Side-chain requirements of a minibinder against an Alexandrium monilatum cytochrome b5 domain

The chemical problem at this site was to cover a patch of aromatic and aliphatic side chains while accommodating the charged groups and loop backbone around it. The target was a cytochrome b5 heme-binding domain-containing protein from Alexandrium monilatum, and the binder was a helical minibinder of 78 residues. Every structure and binding outcome described here came from computation, not from experiment.

Target sequence: MSWAPTGESLAARAMRAQASGRFTCETLGEFNGDFCPPYVGVCGLVYDVGDSANFDKEDDSVGHGYGALWAGKDATFALAKLSLRPEDANRVDWALEDLSGDELAVLGAWAAHFSARYKEVGLLVEYAGWDWEPAREAAKGRAPPLERLVQLQEEQGHAVVPAPAAVAE

Starting binder sequence: MTKLLRDFMKGVDEKEIDDEFIFKAIFALMVNYNVPVEDYMDIPTLLSKEAKKLVKENPGISPKEVVDEAERRLKKLL

In the starting model, binder helix 1 lay near target D102 and V106, helix 2 lay against target L82, L84 and W110, and helix 3 reached from target H113 to N54 and the loop around H64. Each trial was built on the best design so far and compared with it.

In trial 1, upon F27→Y, the complex was predicted to form far less readily. Binder F27, in helix 2, had packed against target L82, V106 and W110, whereas the variant could not be placed with confidence. Tyrosine adds only a hydroxyl, which suggested that this nonpolar cluster lacked either room or a hydrogen-bonding partner for it.

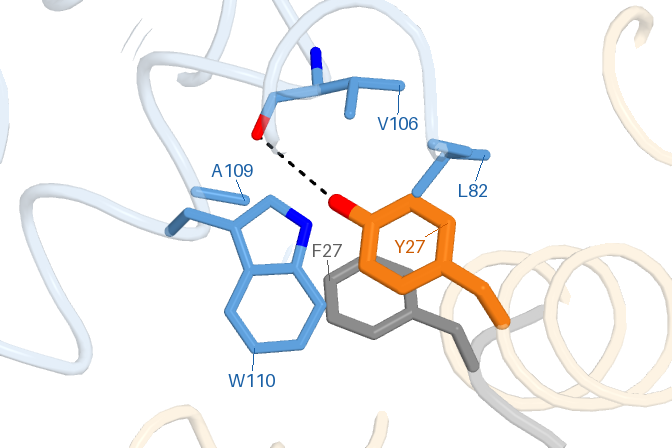
F27→Y near target L82, V106, A109 and W110, with the old side chain gray, the new one orange and target residues blue. These views use one predicted model apiece and draw its polar contacts as dashes; the discussion ignores those that don't recur across predictions.

In trial 2, the variant with I22→F and F23→S was predicted to be a much weaker binder. In helix 2, I22 had touched target H64, and F23 had lain among target H64, Y66, L82, L84 and W110. No reliable pose emerged. Replacing that ring with a small polar group plausibly emptied a hydrophobic contact, although the added bulk at position 22 could also have contributed.

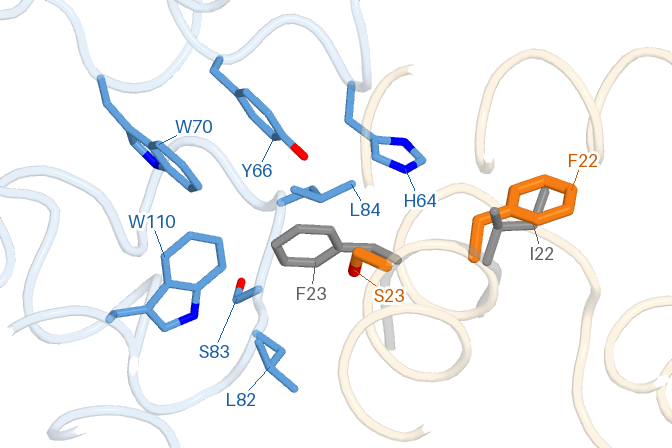
I22→F and F23→S, laid onto the earlier pose, near target H64, Y66, L82, L84 and W110.

In trial 3, the computed reading on L4→R, V37→M and D39→I was a large loss in affinity. Binder L4, in helix 1, had rested on target V106. In helix 3, V37 had packed on target A112 and H113, while D39 had no steady contact. The variant's placement was uncertain. A charge beside V106 or a longer chain at position 37 might have been responsible, but the effects could not be separated.

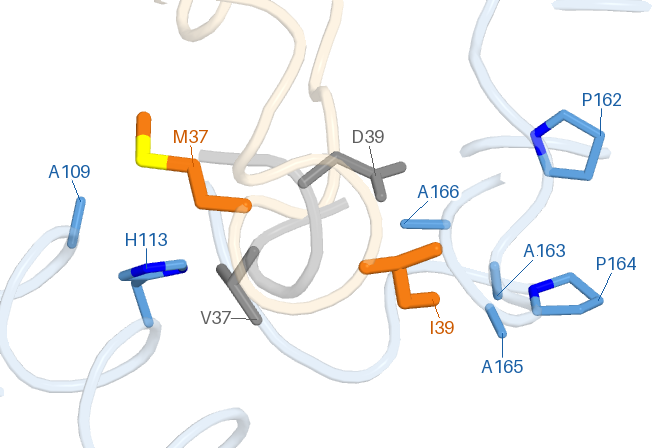
V37→M and D39→I, laid onto the earlier pose, near target A109, H113 and P162 to A166.

In trial 4, upon V37→L, the modelled complex formed less readily. The binder shifted, and L37 kept the backbone hydrogen bond to target H113 but traded packing on A112 and H113 for packing on A109. Since both side chains are nonpolar, the compact shape of valine apparently mattered against this target helix.

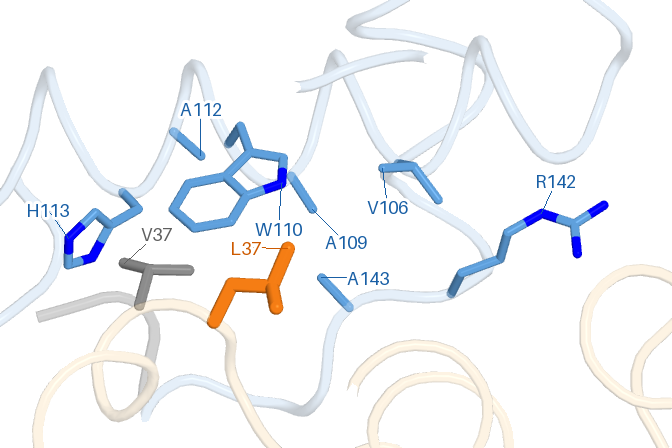
V37→L near target A109, A112 and H113.

In trial 5, the M41→Y variant was computed to bind far more weakly. Binder M41, in helix 3, had nestled among target N54, F55, Y66, W110 and H113, and the variant had no dependable pose. A flexible methionine can follow an irregular aromatic pocket in a way that a rigid phenol probably could not.

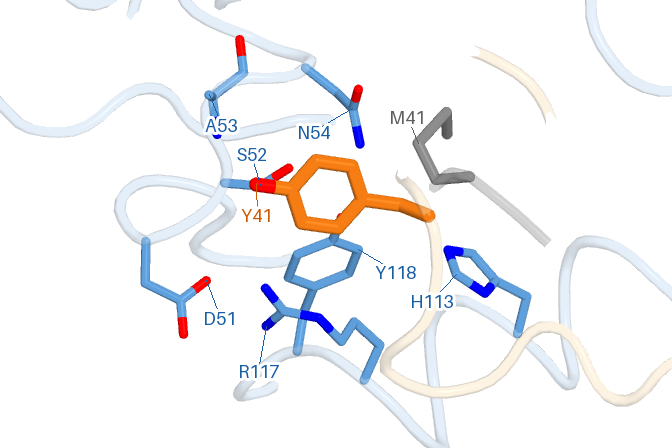
M41→Y, laid onto the earlier pose, near target S52, N54, H113, R117 and Y118.

In trial 6, the prediction for Y40→N was a steep fall in affinity. The ring of binder Y40, in helix 3, had covered target A109 and H113. The asparagine variant could not be positioned reliably, perhaps because a short amide left that surface uncovered.

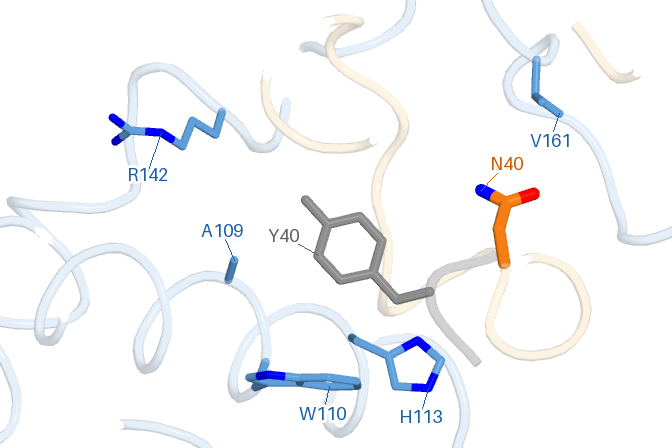
Y40→N, laid onto the earlier pose, near target A109, W110 and H113.

In trial 7, upon L4→M, the complex was predicted to form more readily. Binder M4 kept the packing on target V106 and also reached R142, while binder M41 gained contact with target F114. The longer, unbranched chain may have spanned this edge of the site better while staying nonpolar. This variant became the best design so far.

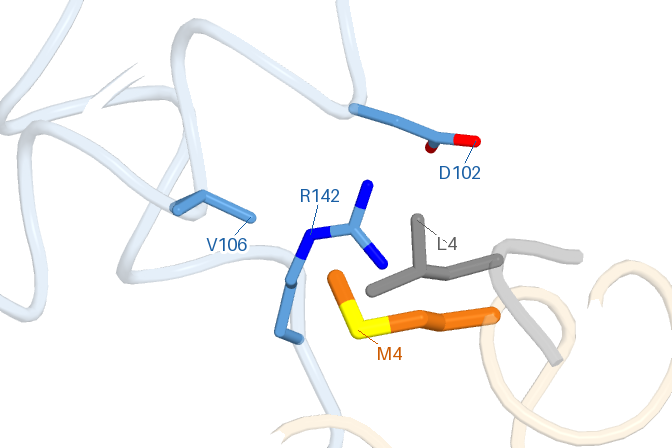
L4→M near target D102, V106 and R142.

In trial 8, the E20→K variant was a much weaker binder in the prediction. Binder E20, in helix 2, had formed a hydrogen bond to the backbone of target L84, and with lysine no convincing pose was found. A carboxylate can accept a bond from a backbone NH whereas an ammonium group cannot, and nearby target R85 may also have disfavored a positive charge.

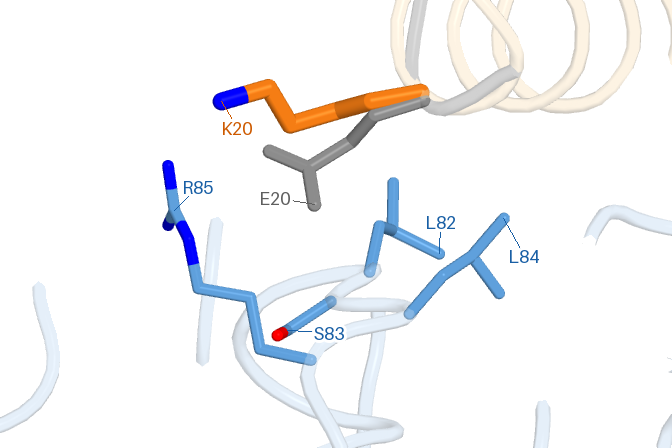
E20→K, laid onto the earlier pose, near target S83, L84 and R85.

In trial 9, the computed verdict on F27→W was a large drop in affinity. Where binder F27 had fitted against target L82, V106 and W110, tryptophan left the placement unresolved. Together with the tyrosine result, this suggested a pocket that tolerated neither extra bulk nor a polar group on the ring.

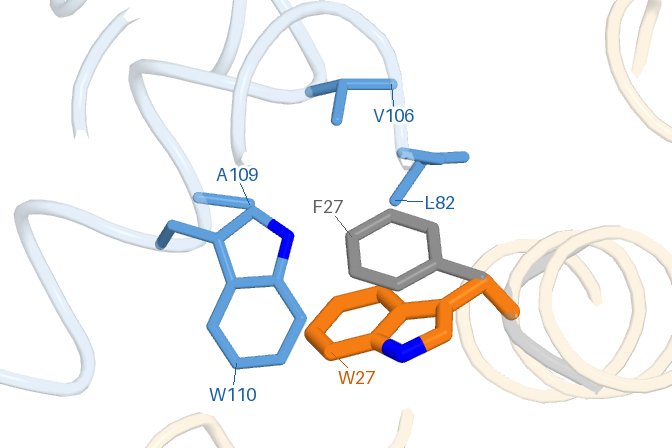
F27→W, laid onto the earlier pose, near target L82, V106, A109 and W110.

In trial 10, upon M1→E, T45→V and A70→V, the modelled complex formed far more readily. Binder positions 1 (in a loop) and 70 (in helix 4) had no steady target contact before or after. In helix 3, T45 had hydrogen bonded to target N54, whereas V45 packed on N54 and Y66 in a shifted pose. A methyl in place of a hydroxyl may have suited the aromatic neighbor, but no variant isolated that change. All three substitutions were carried forward.

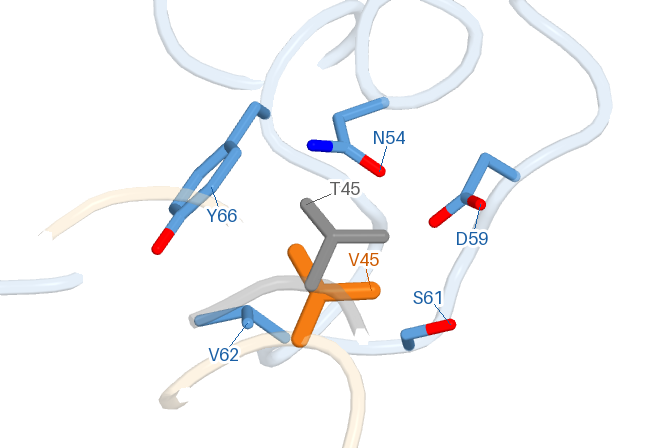
T45→V near target N54, V62 and Y66.

In trial 11, the D18→T variant was expected to bind much more weakly. Neither residue at this binder loop position made steady contact with the target. Binder M4 gained packing on target D102, and binder D7 no longer lay close to that like charge, changes that did not explain the loss. Aspartate may have helped to cap the start of helix 2, although this was conjecture.

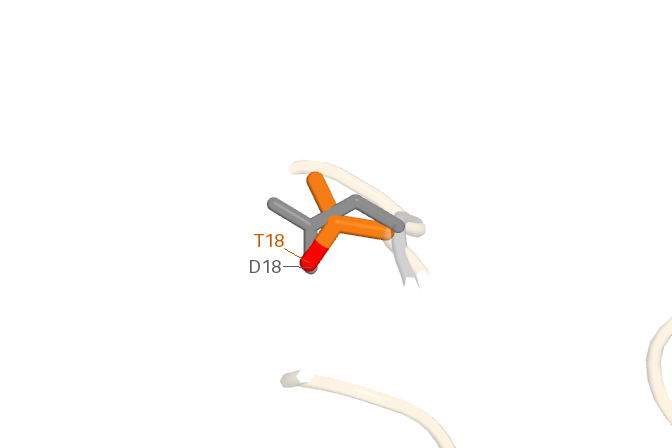
D18→T, with the old binder laid onto the new pose and no target residue close enough to be drawn.

In trial 12, the modelled effect of D19→Y was a large loss in affinity. Binder D19, early in helix 2, had only grazed target L84, yet the variant had no trustworthy pose. So faint a contact explained little, and crowding by the ring or loss of a helix-stabilizing charge remained possible causes.

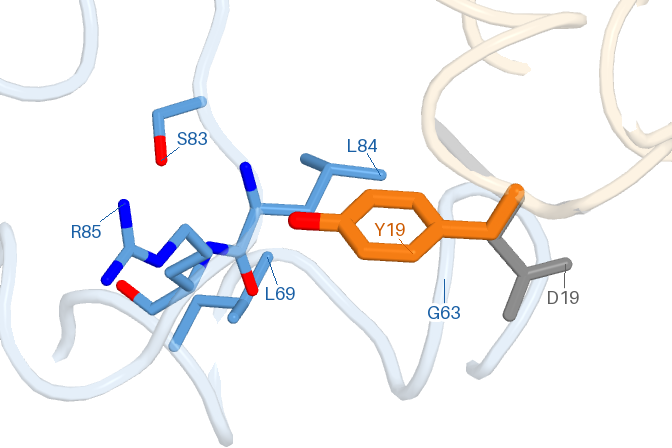
D19→Y, laid onto the earlier pose, near target S83, L84 and R85.

In trial 13, upon V37→F and K52→E, the complex was computed to form far less readily. Binder V37 had packed on target A112 and made a backbone hydrogen bond to H113, while binder K52, in helix 3, had merely brushed target S61, V62 and G63. The variant's position was uncertain. Crowding at position 37 would have agreed with the leucine result, but the charge reversal could not be excluded.

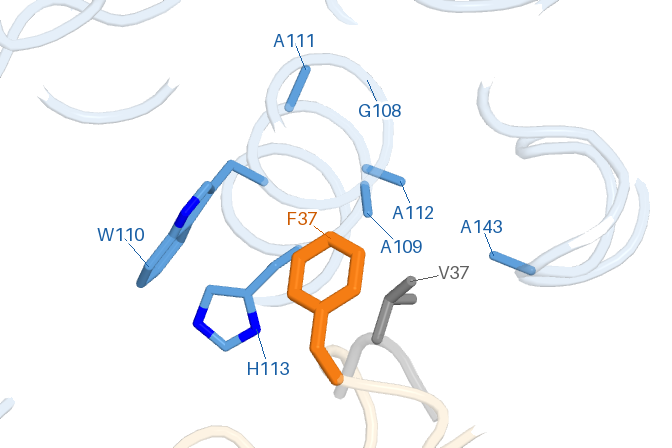
V37→F, laid onto the earlier pose, near target A109, A112 and H113.

In trial 14, the variant with E20→K and Y40→F was predicted to be a far weaker binder. Binder E20 had bonded to the backbone of target L84, and binder Y40 by then lay against target W110 and H113. No secure pose was obtained. Because E20→K alone had already caused a large predicted loss, the trial left open whether the Y40 hydroxyl mattered.

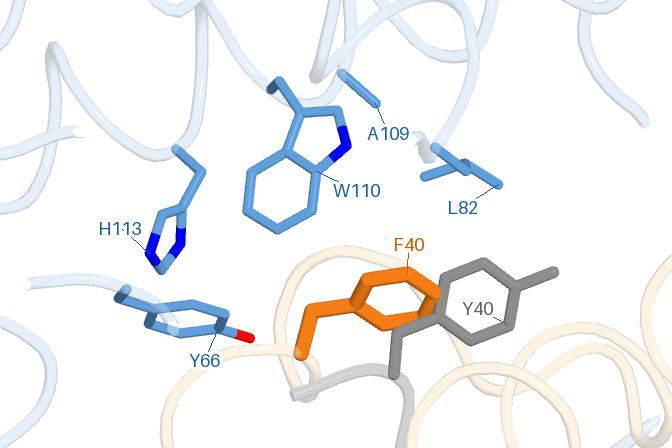
Y40→F near target A109, W110 and H113.

In trial 15, the computed reading on P44→Q and E57→D, both in binder helix 3, was a gain in affinity. P44 had scarcely reached target Y66, whereas Q44 packed on Y66 and W110. The pose shifted, and binder F27 gained contact with target A109. Position 57 had no steady contact in either form. Glutamine offered greater reach and restored a backbone NH within the helix, either of which might have helped, though it was not tested alone. Both substitutions entered the best design so far.

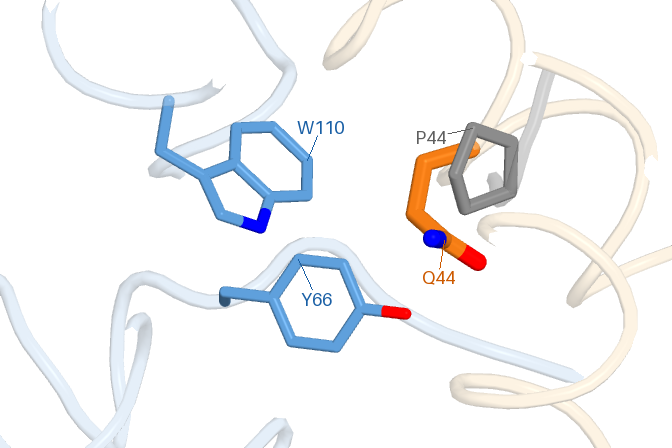
P44→Q near target Y66 and W110.

In trial 16, upon E38→Q and K49→N in helix 3, the modelled complex formed about as readily. Binder position 38 kept its backbone hydrogen bond to target H113, an interaction that needs no particular side chain. In a shifted pose, N49 exchanged the lysine's packing on target V62 for packing on G63 and a hydrogen bond to the H64 backbone. The exchange appeared roughly even, and neither substitution was kept.

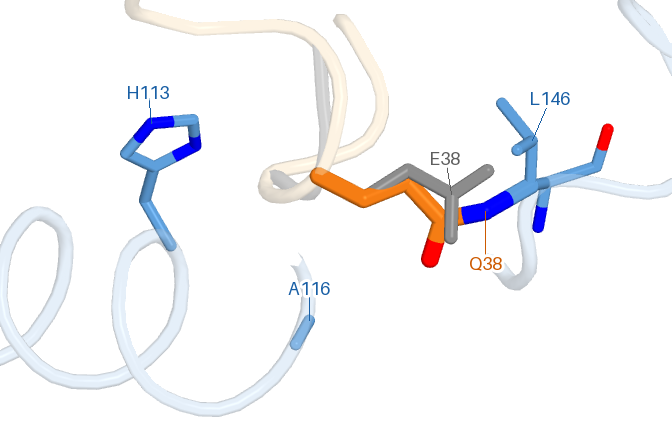
E38→Q, with the old binder laid onto the new pose, near target H113, A116 and L146.

The best design overall was that of trial 15, carrying M1→E, L4→M, P44→Q, T45→V, E57→D and A70→V. Its interface was modelled with confidence, and its predicted binding was far better than that of the starting design.

Final binder sequence: ETKMLRDFMKGVDEKEIDDEFIFKAIFALMVNYNVPVEDYMDIQVLLSKEAKKLVKDNPGISPKEVVDEVERRLKKLL

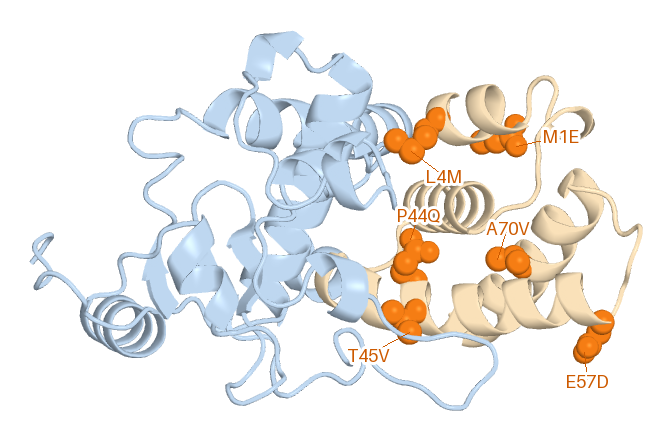
The final complex, with the target pale blue, the binder pale orange and side chains that differ from the start as orange spheres.

Overall, the predictions favored a closely fitted, largely nonpolar core around target Y66, L82, V106, W110 and H113. On the binder, this meant phenylalanine at 27 and probably at 23, a ring at 40, flexible methionine at 41 and compact valine at 37. Glutamine at 44 and valine at 45 appeared to suit the surface around target Y66, although each arrived with other substitutions. Methionine was preferred to leucine at 4, even though it had no steady contact in the final model.

At the rim, the predictions favored an acceptor at binder position 20 for the target L84 backbone, and the final model held salt bridges from binder K3 to target D102 and from binder D42 to target R117. They disfavored larger side chains at binder positions 27, 37 and 41, small polar replacements for the core rings, and lysine at 20. They also favored retaining binder D18 and D19, despite how little those residues touched the target.